Modelled changes to a nanobody against a PucR family regulator

The target was a PucR family transcriptional regulator from Mycobacteriales, possibly a single domain of it: MPLVLVHAPDAARGLAEAVLGPVLELPGEDRDTLLETLDQWFDCGGSNTEVAQRLNYHRNTIHQRLRRIETLTGRRCADPKSAAELYIALRAIRLDS

The starting nanobody, numbered sequentially along its chain, was: DVQLQASGGGSVQAGGSLRLSCVASQNISRFYNLGWYRQVPGSQRERVALIFLRSPEYAGSVEGRFTISRDNAKNSIYLQMNNLKPEDSAVYYCRADSFRSYWGQGTQVTVSS

In silico complex, binder last:
Amino acid sequence: MPLVLVHAPDAARGLAEAVLGPVLELPGEDRDTLLETLDQWFDCGGSNTEVAQRLNYHRNTIHQRLRRIETLTGRRCADPKSAAELYIALRAIRLDS
Amino acid sequence: DVQLQASGGGSVQAGGSLRLSCVASQNISRFYNLGWYRQVPGSQRERVALIFLRSPEYAGSVEGRFTISRDNAKNSIYLQMNNLKPEDSAVYYCRADSFRSYWGQGTQVTVSS
């Protein structure tokens, strides 16, 4: 977890809203499904196949969900700078630590 | 405006159990974080348990003894606390996040040795 996010919660919230805002505004189940997919995508090192296996979905479903996140946020998962922004925003919305 | 009302605290001897409840004034499916925190006077509030999306997580000091759960039909979040220890004595607060963070008023848990 980046140290700035732990020590500046208002700034962390602002970053999450700037990056993930369109996802966060979705209806609860749709939002949670996309955020879960993104969270697992980072945990699986970017492997759509492993995410599909863990969540018990077809690989195409994972691909479509990631594409939807990219469309909503304007950030491509394959672009390292965009992926870093998505990762930091995702960590900022967790209640931790 | 979202209101959270925590209850279920009380006094219990070490080794005992308590179940905390937190009732939300709105549908809890709108929140992507649901959690319980605790605070002893003079200390910072510490996270005890969290449900992020669908996955529960616990502080190491309570893992195996506490269980967080949710009941969407009752707009409620629960903390089942087993094998309580005197160091678990604190005011317990529920928390829920969407774009904003909402806190309950707190409920006192006192564990005597």
């Amino acid at each position: 977890m980046p140290l700035v996010l732990v020590h500046a919660p208002d700034a962390a919230r602002g970053l999450a809203e700037a990056v993930l805002g369109p996802v966060l505004e979705l209806p609860g189940e749709d939002r949670d499904t996309l955020l879960e997919t993104l969270d697992q995508w980072f945990d699986c090192g970017g492997s759509n196949t492993e995410v599909a296996q863990r969540l018990n979905y077809h690989r195409n479903t994972i691909h479509q969900r990631l594409r939807r996140i990219e469309t909503l946020t304007g950030r491509r998962c394959a672009d390292p700078k965009s992926a870093a922004e998505l990762y930091i925003a995702l960590r900022a919305i967790r209640l931790d630590s | 405006d979202v209101q959270l009302q925590a209850s279920g605290g009380g006094s219990v001897q070490a080794g005992g159990s308590l179940r905390l409840s937190c009732v939300a004034s709105q549908n809890i499916s709108r929140f992507y974080n649901l959690g319980w925190y605790r605070q002893v006077p003079g200390s910072q509030r510490e996270r005890v348990a969290l449900i992020f999306l669908r996955s529960p997580e616990y502080a190491g000091s309570v893992e195996g003894r506490f269980t967080i759960s949710r009941d969407n039909a009752k707009n409620s979040i629960y903390l089942q606390m087993n094998n309580l220890k005197p160091e678990d004595s604190a005011v317990y607060y529920c928390r829920a996040d969407s774009f904003r963070s909402y806190w309950g008023q707190g409920t006192q848990v006192t564990v005597s040795s």

All structures and binding effects below came from a prediction model, and none was measured in the lab.

The first variant was F52G/L53W, in CDR2. F52 had packed against the target's I93 and R94, and L53 against its D32, L35 and E36. The pair was predicted to diminish binding, so the start remained the working design. No reliable pose emerged. Losing the ring or crowding the target helix with tryptophan could each have been responsible.

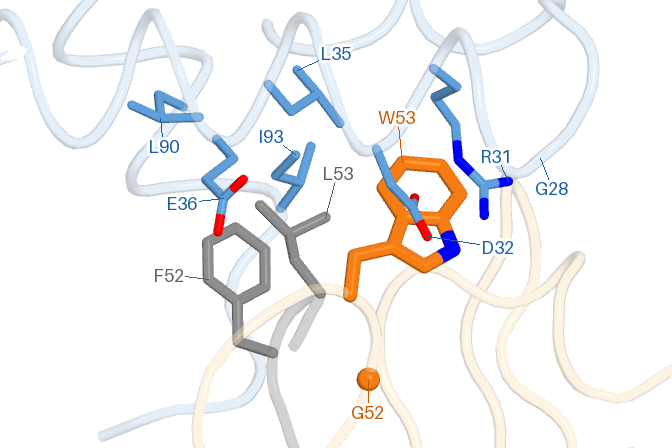
F52G/L53W laid onto the earlier pose near target D32, L35, E36 and I93, with old side chains gray, new ones orange and target residues blue. Each close-up shows one of several predicted models, with close polar atoms joined by dashes; the text goes by what most predictions agree on, which may be fewer bonds.

L34E/E57L changed a CDR1 leucine with no steady target contact and a CDR2 glutamate that formed a salt bridge with target R94. Affinity was expected to fall, and the model could not place the nanobody with confidence. Leucine could not replace that charge pair, though the new charge at 34 may also have hurt.

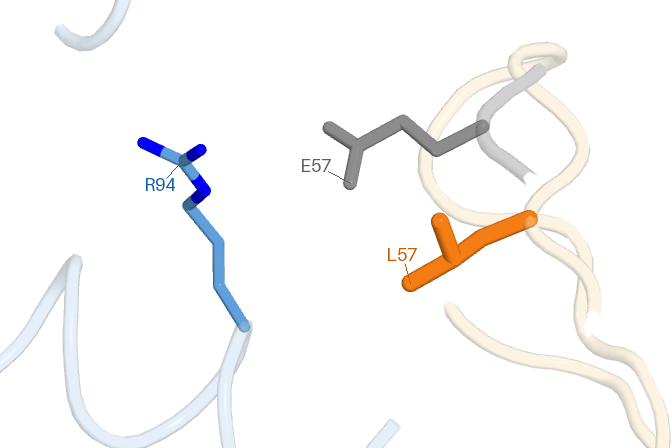
E57L beside target R94.

F52V altered only the ring lying against target I93 and R94. It was predicted to destabilize the complex and gave no dependable pose. Valine is hydrophobic but short, so this patch probably needed the reach and flat face of phenylalanine.

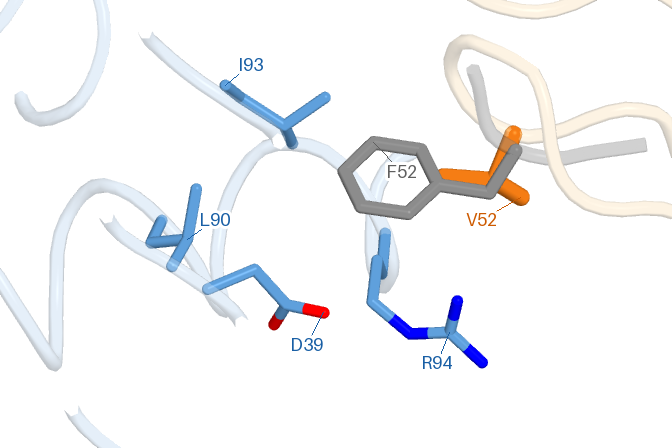
F52V with target D39, L90, I93 and R94.

Y32D/L53Q replaced the CDR1 tyrosine that rested on target L24, R31 and I93, along with the leucine against target D32, L35 and E36. This variant was expected to reduce affinity, and its docking was uncertain. Both changes put polar groups where nonpolar surface had packed, and either could have been costly.

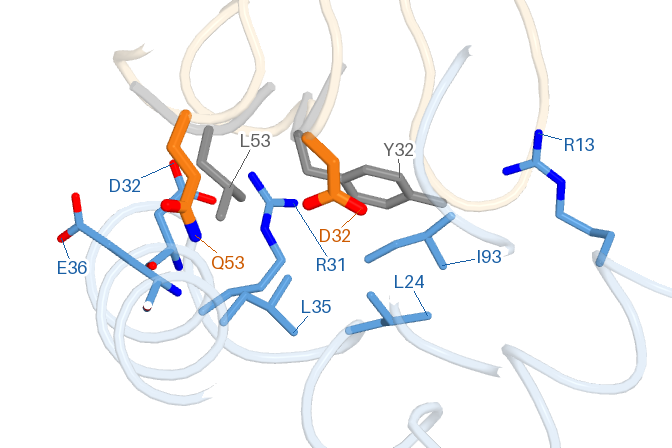
Y32D/L53Q laid onto the earlier pose near target L24, R31, D32, L35 and I93.

Next came R30Y/R95V. The binder's R30 had hydrogen-bonded through its backbone to target R31, while R95 in CDR3 sat near the like charge of target R13. The model predicted diminished binding and settled on no clear pose. Any relief from charge repulsion was apparently outweighed.

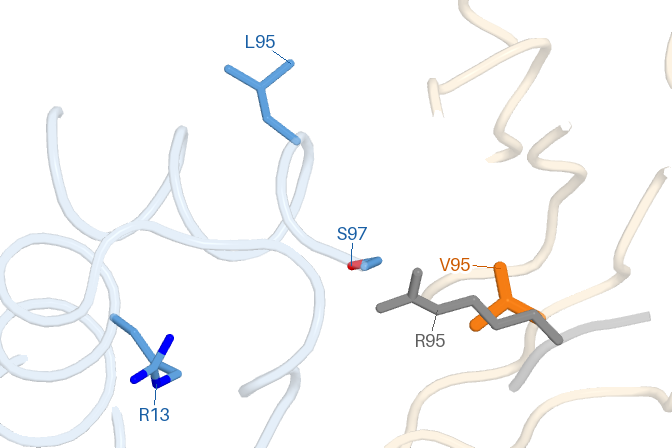
R95V with target R13, L95 and S97.

Y32R/S101N changed the tyrosine on target L24, R31 and I93, and a CDR3 serine that hydrogen-bonded to target R13. A less stable complex was predicted, without a trustworthy pose. An arginine near target R31 might have been repelled, but the change at 101 could not be ruled out.

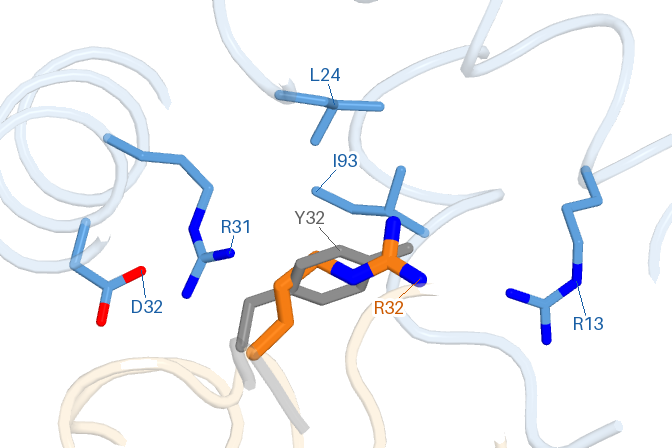
Y32R with target R13, L24, R31 and I93.

F99S removed a CDR3 ring that lay across target E17, G21, L24 and E25. Predicted binding was about the same, and the change was not kept. Serine only grazed E17, and framework R47 lost its packing on target D96. Despite its broad contact, the ring seemed to contribute little.

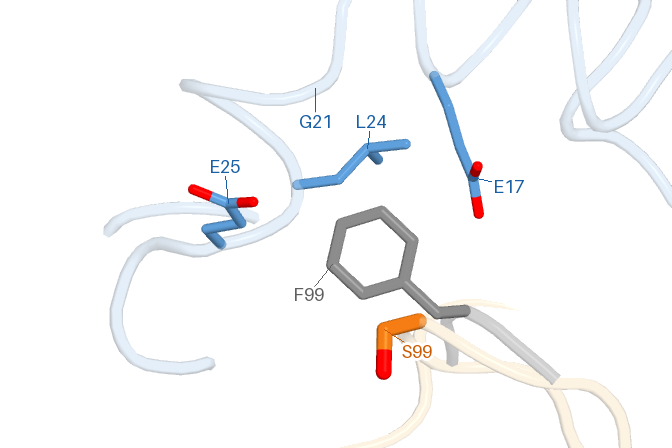
F99S with target E17, G21, L24 and E25.

R95M changed just the arginine near target R13. It was expected to reduce affinity, and no convincing pose was found. Methionine kept much of the length while dropping the charge, which suggested that arginine's charged tip did something useful that the starting contacts did not reveal.

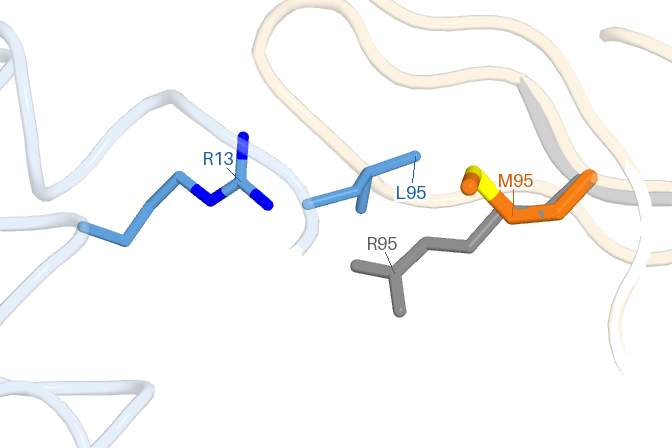
R95M laid onto the earlier pose near target R13 and L95.

F99P returned to the ring over target E17, G21, L24 and E25. Expected affinity was essentially unchanged, and the start stayed the working design. Proline merely brushed target R13, E17 and E25, a further sign that packing here was dispensable.

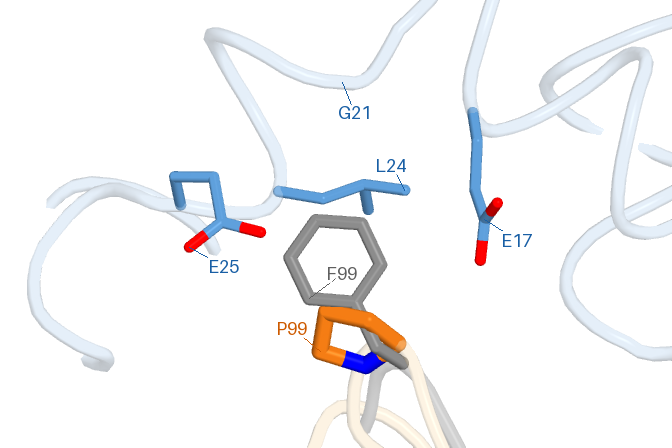
F99P with target E17, G21, L24 and E25.

F52M/F99W exchanged both the phenylalanine on target I93 and R94 and the one on the helix from E17 to E25. The combination was predicted to destabilize the complex, leaving the pose unresolved. Flexible methionine may have been a poor substitute for a ring, or tryptophan too bulky at 99.

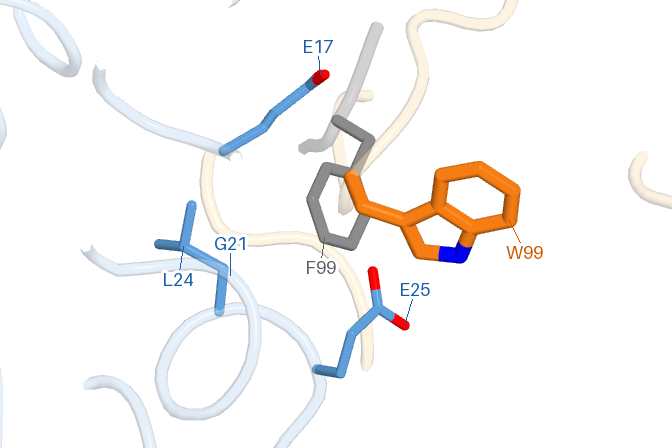
F99W with target E17, G21, L24 and E25.

R30Y/L53A changed the arginine whose backbone bonded to target R31 and the leucine against target D32, L35 and E36. It was predicted to boost binding and became the working design. Y30 kept the backbone bond, and A53 touched only D32. Nearby, the binder's F52 gained packing on target D39 and L90, and its R54 on target T33. A smaller residue at 53 may have let CDR2 settle closer, or removing a positive charge near target R31 may have helped. Neither change was tested alone.

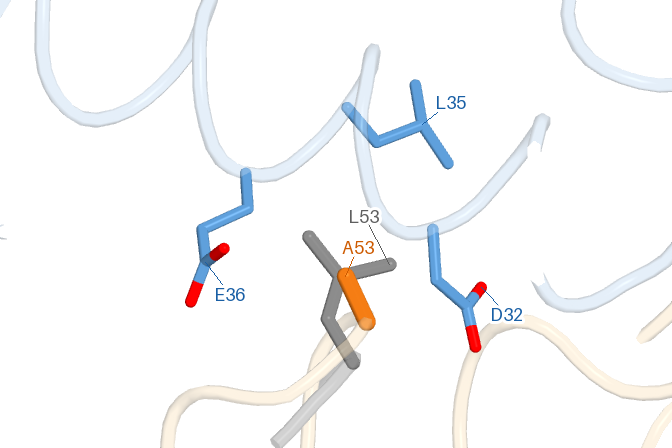
L53A with target D32, L35 and E36.

R54Q replaced a CDR2 arginine that formed salt bridges with target E29 and E36, hydrogen-bonded to T33 and the E29 backbone, and packed along that helix. Lower affinity was expected, so it was dropped. Glutamine retained only packing on target D32. Being shorter and neutral, it presumably could not span the acidic patch.

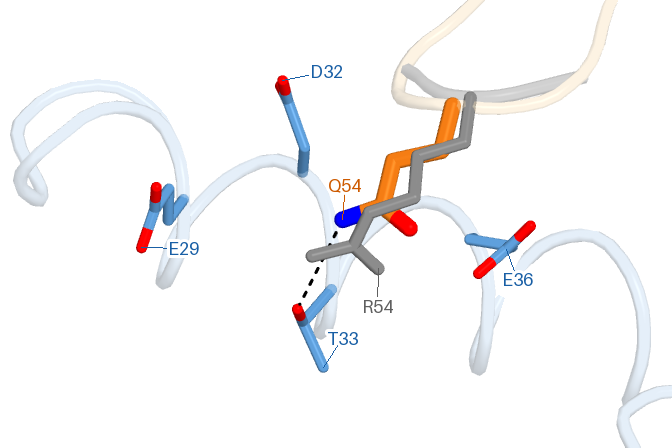
R54Q with target E29, D32, T33 and E36.

R95H changed an arginine that, in the working design, made only glancing contact with target L95, D96 and S97. It was predicted to diminish binding sharply, and no credible pose remained. Such light contacts did not explain so large an effect, although histidine, like methionine, lacked a long, positively charged side chain.

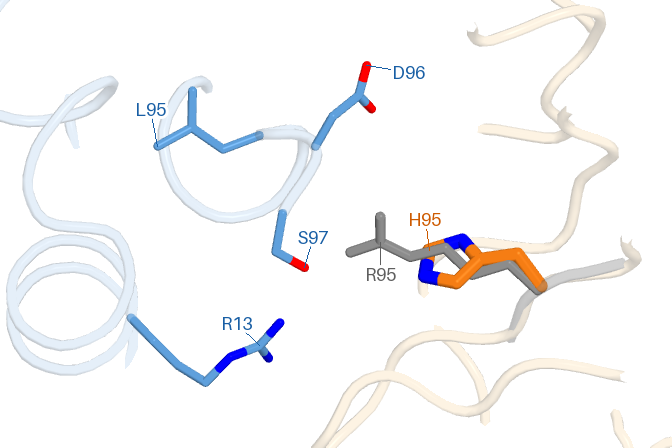
R95H laid onto the earlier pose near target R13, L95, D96 and S97.

P56L/D97T changed residues in CDR2 and CDR3, neither in steady contact with the target. The pair was expected to enhance affinity and was carried forward with R30Y/L53A. The new residues made no steady contact either, but the binder's R95 gained a hydrogen bond to the backbone of target D96, while R47 lost its packing on that residue. The benefit was probably indirect, perhaps from altered loop shape or from less negative charge near the target's acidic end.

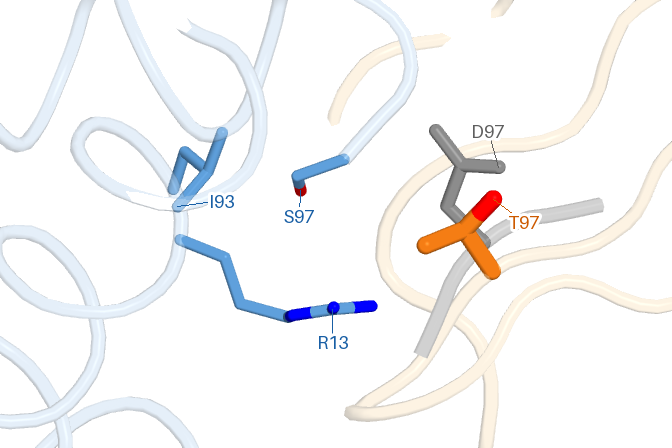
D97T with target R13, I93 and S97.

N33D put a charge on the CDR1 residue that hydrogen-bonded to the backbone of target I93. The complex was predicted to be strongly destabilized, with no reliable pose, and the change was discarded. Aspartate cannot donate a hydrogen bond to a carbonyl, and its charge probably sat badly among the exposed carbonyls at the end of the target helix.

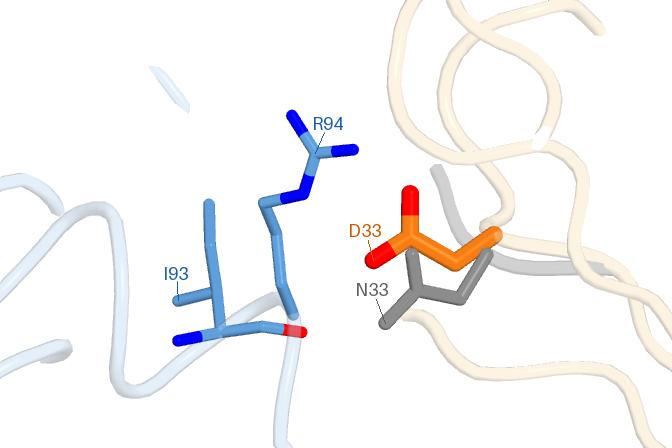
N33D laid onto the earlier pose near target I93 and R94.

Y32Q/E57N replaced the tyrosine on target L24, R31 and I93 and the glutamate paired with target R94. Affinity was expected to drop steeply, and the model found no firm placement. Both aromatic packing and a charge pair were removed, so their shares of the loss could not be separated.

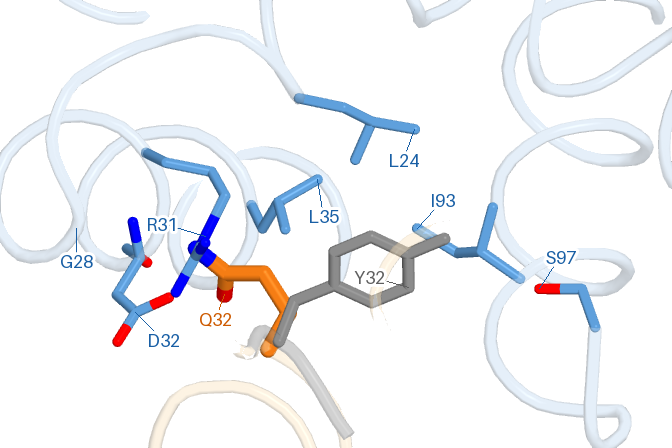
Y32Q laid onto the earlier pose near target L24, R31, L35 and I93.

N33G removed the side chain from the residue that bonded to the backbone of target I93. It was predicted to boost binding greatly and became the working design. Glycine only grazed target S97, but the binder's S55 gained a hydrogen bond to target R94 and its T97 packed on S97. F52 lost contact with target D39, and R95 lost a bond to the S97 backbone. Glycine likely made room for the target's C-terminal end, so the failure of aspartate probably reflected its charge more than the missing bond.

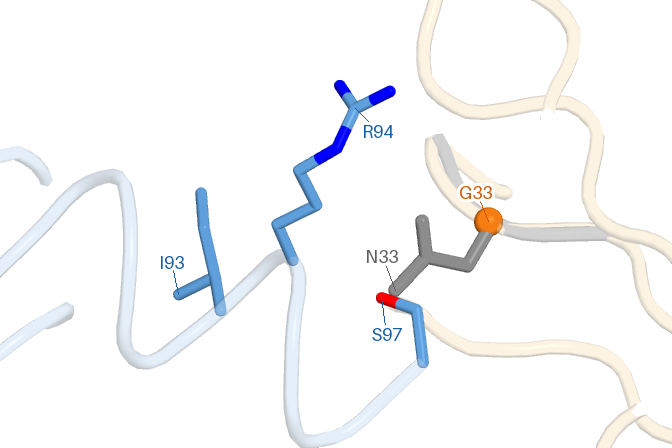
N33G with target I93, R94 and S97.

That last variant was the best overall, carrying R30Y/N33G/L53A/P56L/D97T. It had a confidently modelled interface and was predicted to bind far better than the start: DVQLQASGGGSVQAGGSLRLSCVASQNISYFYGLGWYRQVPGSQRERVALIFARSLEYAGSVEGRFTISRDNAKNSIYLQMNNLKPEDSAVYYCRATSFRSYWGQGTQVTVSS

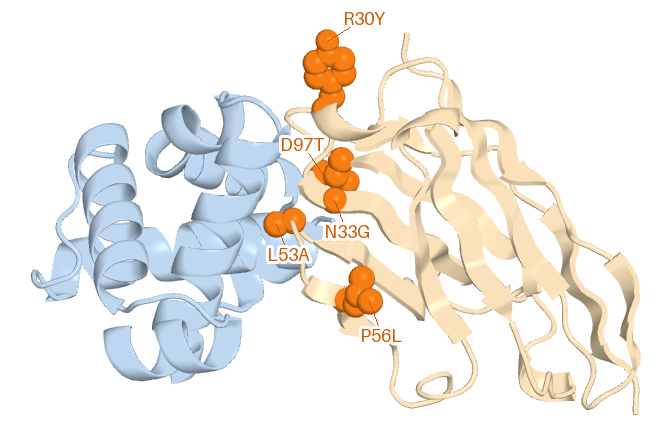
The whole final complex, with the target pale blue, the binder pale orange and side chains that differ from the start as orange spheres.

Against this target, the predictions favor charge pairing around a patch of aromatic packing. The binder's R54 reached target E29 and E36, and its F52 covered target L90, I93 and R94. Single changes supported a long, positive side chain at the first position and a large ring at the second. Binder Y32, on target L24, R31, L35 and I93, and E57, paired with target R94, also look worth keeping, though they were changed only in pairs. Binder positions 29 to 31 held target R31 through their backbone.

The predictions also favor glycine at binder position 33 and arginine at 95. In the final model, R95 formed a salt bridge with target D96, while binder Y37, L50 and T97 gathered around target S97. Alanine at 53, tyrosine at 30, leucine at 56 and threonine at 97 were favored only as parts of pairs, and position 99 tolerated small residues. The things to avoid are a negative charge at 33, neutral replacements at 54 or 95, loss of the ring at 52 and, less certainly, loss of the ring at 32 or the acid at 57.